Engineer: The target is an RNA polymerase sigma-70 factor, ECF subfamily, from Nannocystis.

Target sequence: MRAVDDERELLRRWREGDLTAGNALFERHFDGLYRFFAGKVSRDVEDLIQQTMLACVEGRDRIAGESTSSVRAYLFGTARNVLYAHYRRHLHERFDAVHTSLEDLGPSPSRLVDEAVAARLLAAALRRIPLDLQILLELHYWEHMSHSELAAALGVTLGSVKGKLQAAKAQLRRHMADLAAGDALAELPAVDLDLDRWVAALPSLAWEVQEDRS

Starting binder: QSEEAEKLREKFEKKREEIEEELEEVDNSDDDDSKERRRALKDRLRVVRFQLAYVEVVMRVEQ

In silico complex, binder last:
């Protein structure tokens, strides 16, 4: 049985009132939702996931009645909106995902431990690109979302997705080069092919939650 | 339905308690097997907390 077909059946059952089907849908996407929030906020990850679930439950009838859209495109689109609302509430009117990076917003809530310098430089570089491009890369490489799923989740045209991915990778390479020049060391991965593999590997590495102390 | 949601909540609360008890049994050791089991139990606990959050949301919406 194909995973996409199985999810459409769970969504249909969920729309018809089957609470177990709704639980199964969220459980399948738990790791992705947790990963989405955990790297971006130092507190309230569980609260933001709960806000995402509330918005999804309240909107489920609109989704089930319409299209062949991916369930995960809906879930992550909702999660993005919850994250942006969170930042707008805590940063007021200055937040703009097109121009603001996570590095602009504060220190990382987590760090890599016992990993190669290149992996740590990549993780740092990822936080320096605009947040909307960072999310695009993460959903593409970590959640394996297709271009059509990315377009639906992020509210952009399908035709723009390839260019946005290229722009995100170009900015990522630039920040990696800048960080490497400051750190002096090991050869960075070769350009396009190795970068794809390095970005895709980040979630499987050893991350540790950091306490926010001054 | 609130009755179905309540049954799911009871199921997940029991599962959370079981995982918490297992986690207490492991917390006093530093060997590699204990560290790996502790990580696995913490991962399972995170999933169960997510399941409880879902049920809570459903109960709130259906009221």
């Amino acid at each position: 049985m194909r995973a996409v077909d199985d999810e459409r059946e769970l969504l249909r059952r969920w729309r018809e009132g089957d609470l177990t089907a709704g639980n199964a849908l969220f459980e399948r996407h738990f790791d992705g939702l947790y990963r989405f929030f955990a790297g971006k906020v130092s507190r309230d990850v569980e609260d933001l996931i709960q806000q995402t679930m509330l918005a999804c439950v309240e909107g489920r009838d609109r989704i089930a009645g319409e299209s062949t859209s991916s369930v995960r495109a809906y879930l992550f689109g909702t999660a993005r909106n919850v994250l942006y609302a969170h930042y707008r509430r805590h940063l007021h009117e200055r937040f703009d995902a097109v121009h603001t990076s996570l590095e602009d917003l504060g220190p990382s809530p987590s760090r890599l431990v016992d990993e190669a310098v290149a992996a740590r430089l990549l993780a740092a570089a990822l936080r320096r690109i605009p947040l909307d491009l960072q999310i695009l890369l993460e959903l593409h490489y970590w959640e394996h979302m297709s271009h059509s799923e990315l377009a639906a989740a992020l509210g952009v045209t399908l035709g723009s997705v390839k260019g946005k991915l290229q722009a995100a990778k170009a900015q990522l390479r630039r920040h990696m080069a800048d960080l490497a020049a400051g750190d002096a060391l090991a050869e960075l991965p070769a350009v396009d092919l190795d970068l794809d593999r390095w970005v895709a590997a980040l979630p499987s590495l050893a991350w540790e939650v950091q306490e926010d102390r001054s | 339905q609130s009755e179905e949601a309540e049954k799911l909540r009871e199921k997940f609360e029991k599962k959370r308690e079981e995982i918490e008890e297992e986690l207490e049994e492991v917390d006093n050791s530093d060997d590699d097997d204990s560290k790996e089991r502790r990580r696995a139990l913490k991962d399972r606990l995170r999933v169960v907390r997510f399941q409880l959050a879902y049920v809570e949301v459903v109960m709130r919406v259906e009221q």

Analyst: Every structure and binding outcome here comes from computation, not experiment.

Engineer: Does the Q51N variant hold onto the target as well as the starting binder?

Analyst: Yes, and it is predicted to hold even better, so it becomes the current lead. In binder helix 2, glutamine and asparagine alike only graze target N23 and E27. Binder V47 and F50, however, now rest against target E27. The shorter amide may let these neighbours settle closer.

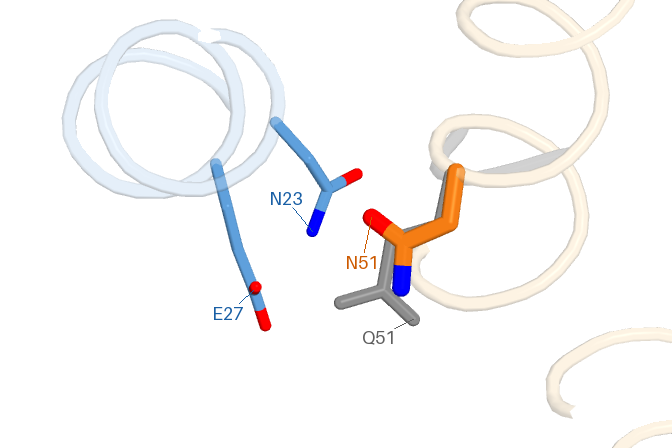
Q51N is shown with the old side chain in gray, the new one in orange, and target N23 and E27 in blue. Here and below, any dashes link polar atoms that lie close in one sampled model; the text goes by what most predictions agree on, which may be fewer bonds.

Engineer: Would F50I+R60K be a step backward?

Analyst: Yes, predicted binding worsens greatly. In helix 2, binder F50 lies against target F26, E27, F30, I49 and M53, a mostly hydrophobic patch, while binder R60 only skims target L54. The variant has no reliable bound structure. Losing the large ring is the likelier cause, but this design cannot separate the mutations.

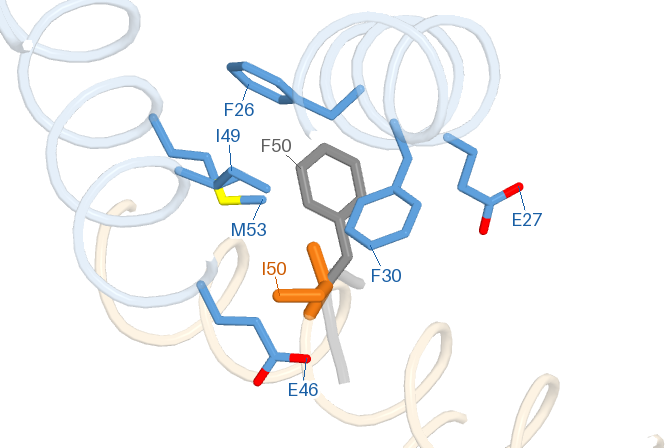
F50I is shown with target F26, E27, F30, E46, I49 and M53.

Engineer: Would swapping the current lead for the E4Q variant improve our binder?

Analyst: Yes, it is a predicted improvement, and E4Q is carried forward. In helix 1, glutamine keeps the glutamate's contact with target L19 and adds hydrogen bonds to the backbone of target G17 and L19. Binder N51 also gains one to target N23. The amide can donate hydrogen bonds, and removing a negative charge near target D18 may help too.

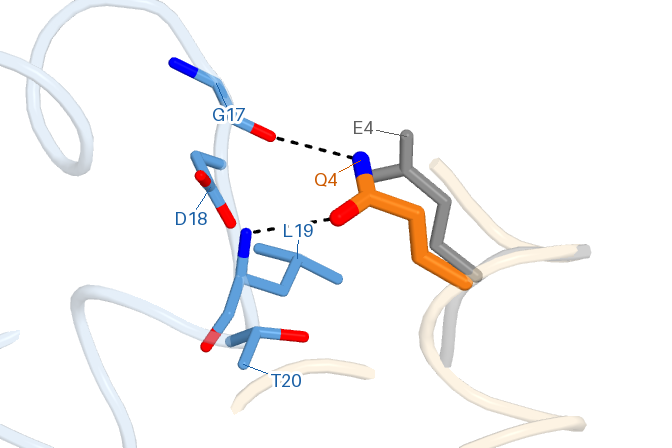
E4Q appears beside target G17, D18, L19 and T20.

Engineer: Does the F50V variant bind more tightly or more loosely than the current lead?

Analyst: Far more loosely, by prediction. Valine still touches target F30 and M53 but no longer reaches F26, E27 or I49. Elsewhere, contacts are both lost and gained, including a new hydrogen bond from binder N51 to target E27. Valine seems too short to cover the hydrophobic patch.

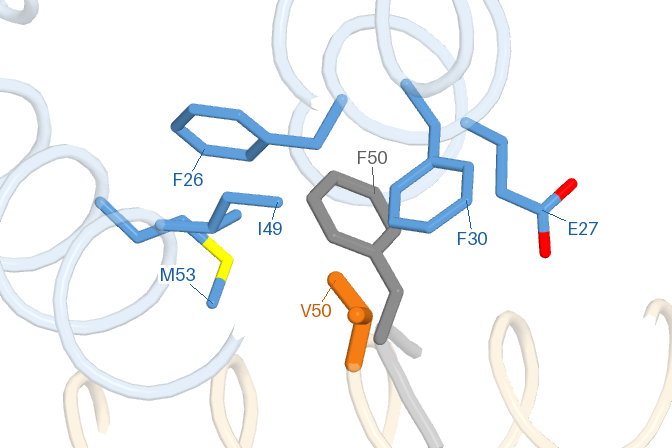
F50V is shown with target F26, E27, F30, I49 and M53.

Engineer: Is the L8H variant going to bind worse?

Analyst: Yes, it is expected to bind much worse. Binder L8, in helix 1, sits against target L19, and the variant cannot be placed with confidence. A polar ring probably substitutes poorly in that leucine-to-leucine contact.

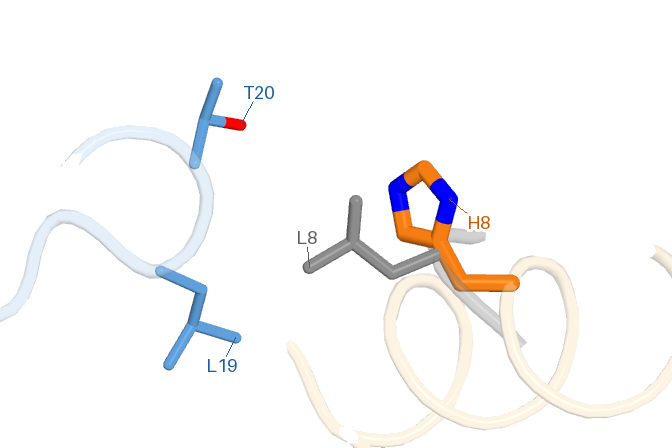
L8H appears beside target L19 and T20.

Engineer: Does the V57L variant hold on as well as the current lead?

Analyst: No, its predicted hold is far weaker. Binder V57, in helix 2, nestles against target Q50, M53, L54 and V57. No dependable pose emerges with leucine. Both residues are hydrophobic, so the trouble may be shape, as leucine branches farther from the backbone.

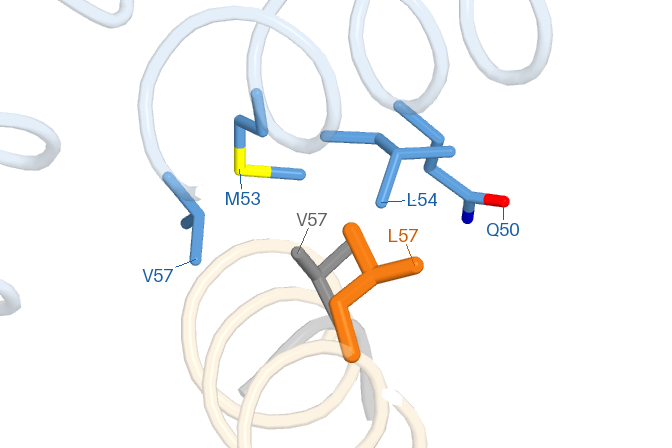
V57L is shown with target Q50, M53, L54 and V57.

Engineer: Would N51T be a step backward?

Analyst: Yes, a large one in the predictions. Binder N51 hydrogen bonds to target N23, whereas the threonine variant's placement is uncertain. Since asparagine also outperforms glutamine, this site may need an amide at a particular reach.

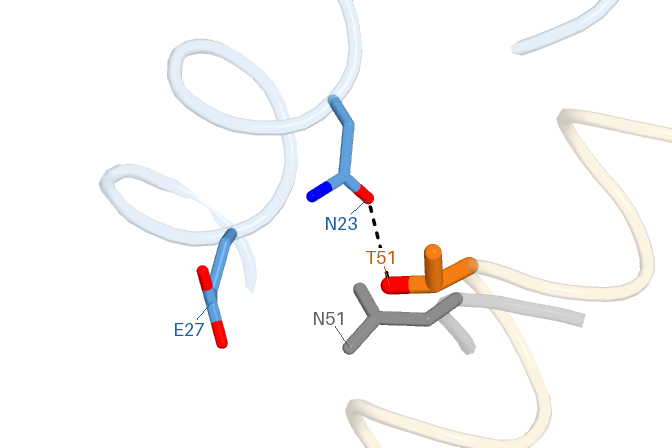
N51T appears beside target N23 and E27.

Engineer: Would switching to the A53H variant improve on the current lead?

Analyst: No, it is computed to be a lateral change, so alanine stays. Binder A53, in helix 2, touches target Q50. Histidine keeps that contact, reaches target M53 and hydrogen bonds to target E46, which also gains a salt bridge with binder R49. There appears to be room here, but the contacts don't explain the lack of benefit.

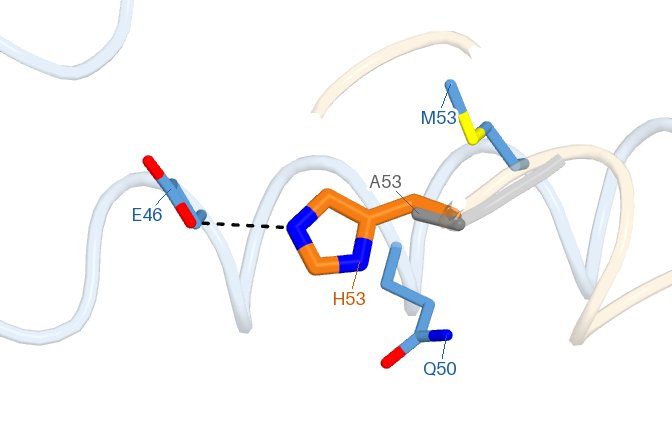
A53H is shown with target E46, Q50 and M53.

Engineer: Does F12T make binding tighter or looser?

Analyst: Much looser, as modelled. Binder F12, in helix 1, leans on target N23, and the variant has no trustworthy pose. The broad ring may supply packing that a small polar side chain cannot, or it may support the binder's own fold.

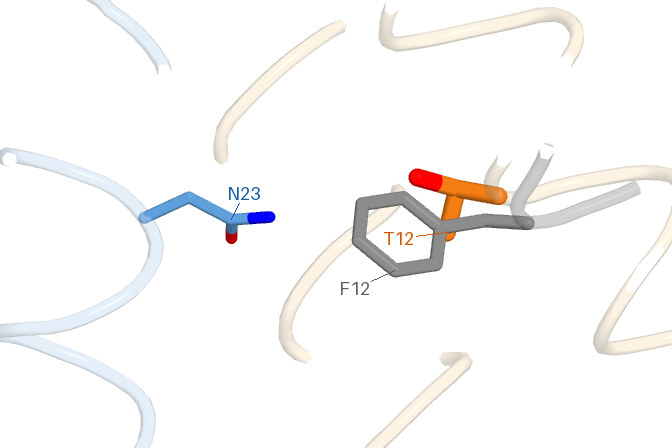
F12T appears beside target N23.

Engineer: Is the D43H+V57I variant going to bind worse?

Analyst: No, it is predicted to bind better, and both helix 2 mutations enter the current lead. Binder D43 has no consistent target contact, while H43 hydrogen bonds to target D31, plausibly a better partner for histidine than for another acid. Binder I57 keeps valine's contacts with target M53, L54 and V57 but leaves Q50. Unlike leucine, it retains valine's branching near the backbone, which may be why it fits.

Binder N51 and Y54 also gain hydrogen bonds to target E27 and W14, respectively, while binder V58 loses touch with target L19. Neither mutation can be credited alone.

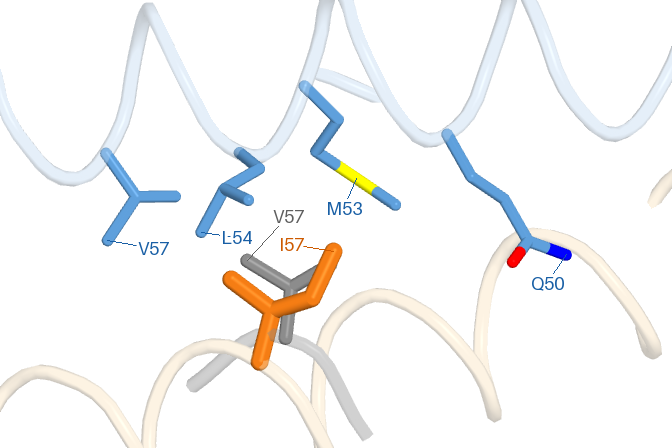
V57I is shown with target Q50, M53, L54 and V57.

Engineer: Does the E20L+F50M variant hold on as well as the current lead?

Analyst: Yes, about as well by prediction, and neither mutation is kept. Binder position 20, in helix 1, makes no lasting target contact with either residue. Binder M50 retains target F26, F30 and M53, trading I49 for E27. Long, flexible methionine may cover the patch in a way valine and isoleucine cannot.

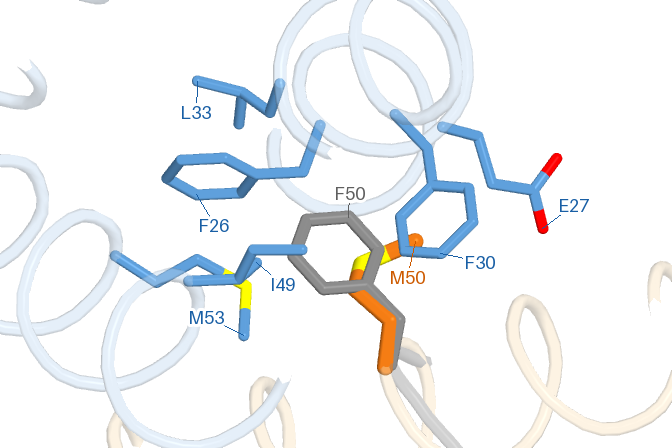
F50M is shown with target F26, E27, F30, L33, I49 and M53.

Engineer: Would F50M alone be a step backward?

Analyst: No, the prediction is more like standing still, and F50 remains. Here methionine touches target F30 and I49, giving up F26 and M53. Its contacts differ between the two designs with similar outcomes, suggesting that hydrophobic reach matters more than the exact partners.

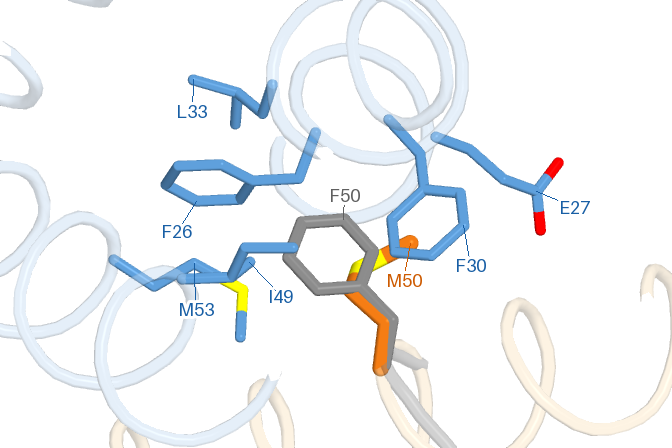
F50M appears among target F26, E27, F30, L33, I49 and M53.

Engineer: Would swapping the current lead for L8Y+Y54L be an improvement?

Analyst: No, it is a major predicted setback, with no reliable pose. Binder Y54, in helix 2, hydrogen bonds to target W14 and the backbone of L19 and N23, and lies against target L19, G22, N23, F26 and M53. Leucine lacks both its ring and its hydroxyl. Tyrosine at binder position 8 might also crowd target L19, where L8 rests, so either mutation or both could be responsible.

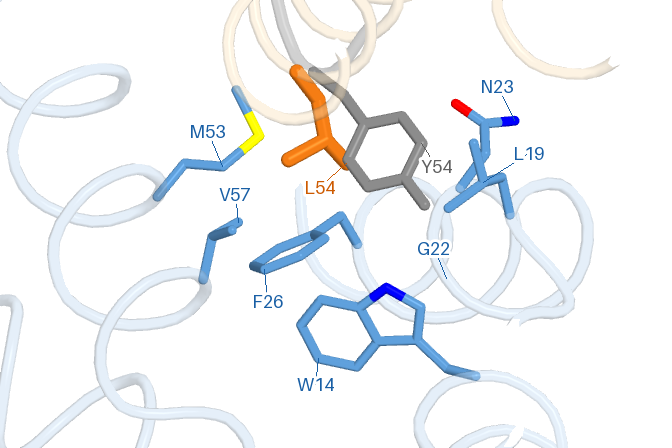
Y54L is overlaid on the earlier design's pose, with target W14, L19, G22, N23, F26, M53 and V57.

Engineer: Does the E62L variant bind more tightly or more loosely?

Analyst: Neither; it is expected to bind about as well, and is not adopted. Binder E62, late in helix 2, just brushes target L19. Leucine meets target V57 and R60, and binder R49 forms a salt bridge with target E46. These contacts may be too peripheral to matter much.

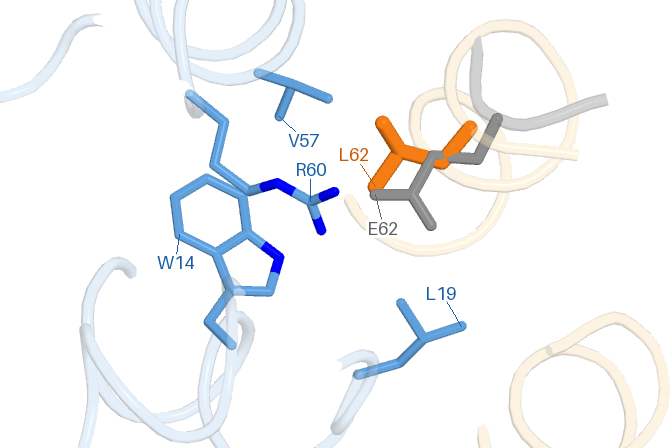
E62L is shown with target W14, L19, V57 and R60.

Engineer: Is the L8A variant going to bind worse?

Analyst: Yes, far worse in the predictions. Alanine loses leucine's contact with target L19. Binder Q4 also loses its hydrogen bonds to the target backbone, and binder N51 its bond to target E27. Gains elsewhere, including that same salt bridge, do not compensate. Leucine's bulk may brace helix 1 and keep those polar groups aligned.

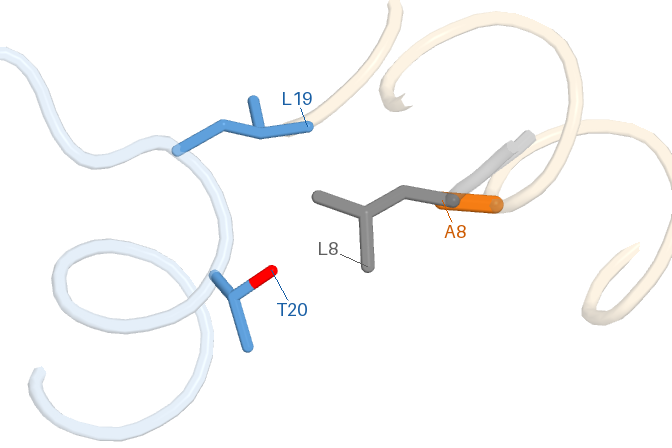
L8A appears beside target L19 and T20.

Engineer: Does the L8M variant hold on as well as the current lead?

Analyst: Yes, about as well, as modelled, so L8 stays. Methionine preserves the contact with target L19 and extends to T20 and N23. Set beside the histidine, tyrosine and alanine designs, this suggests a preference for a sizeable, nonaromatic hydrophobic side chain.

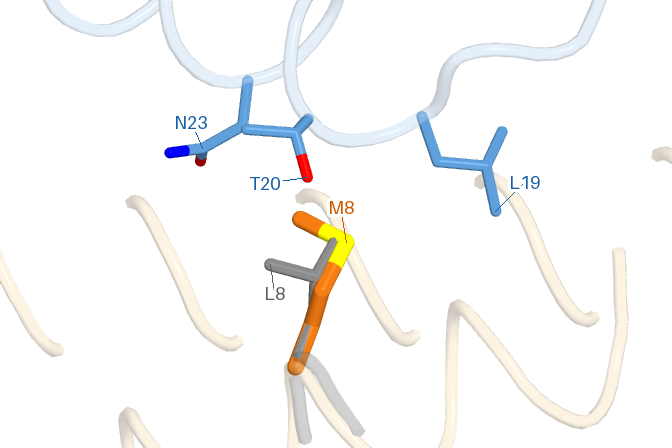
L8M is shown with target L19, T20 and N23.

Engineer: Would Q1P be a step backward?

Analyst: No, predicted binding is about unchanged, and Q1 is retained. In the binder's opening loop, glutamine rests on target G17, while proline only grazes target L19. That terminal contact seems dispensable.

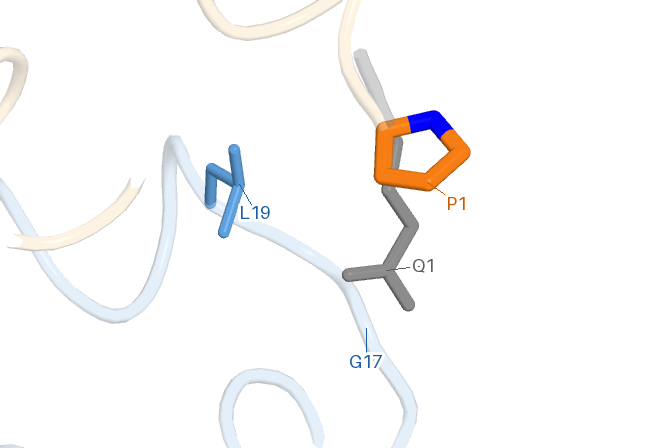
Q1P appears beside target G17 and L19.

Engineer: Which design is best overall?

Analyst: The one carrying E4Q+D43H+Q51N+V57I. It is predicted to bind far better than the starting binder, and its interface is modelled with confidence.

Final binder: QSEQAEKLREKFEKKREEIEEELEEVDNSDDDDSKERRRALKHRLRVVRFNLAYVEIVMRVEQ

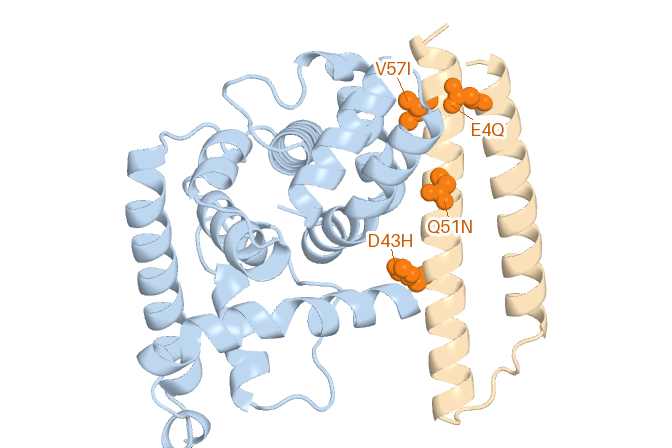
The whole final complex shows the target in pale blue and the binder in pale orange, with side chains that differ from the start as orange spheres.

Engineer: What does this target want from a binder?

Analyst: The predictions favor a hydrophobic centre on binder helix 2. Position 50 needs a long nonpolar side chain, phenylalanine or methionine, for the patch formed by target F26, F30, I49 and M53. Binder position 57 suits isoleucine or valine against target M53, L54 and V57. Binder Y54 combines ring packing with hydrogen bonds, though no design isolates its contribution. On helix 1, they favor leucine or methionine at position 8 against target L19, and phenylalanine at 12 against target N23.

Around that centre, they favor well-placed polar groups: binder Q4 at the backbone of target G17 and L19, and binder N51 near target N23 and E27. Binder H43 opposite target D31 may help, but its benefit appears only alongside V57I.

The predictions argue against binder valine at 50, histidine or alanine at 8, threonine at 12 or 51, and leucine at 57, as well as the pairs F50I+R60K and L8Y+Y54L. Extra contacts from binder positions 53 and 62 bring no clear predicted gain, so preserving the central fit comes first.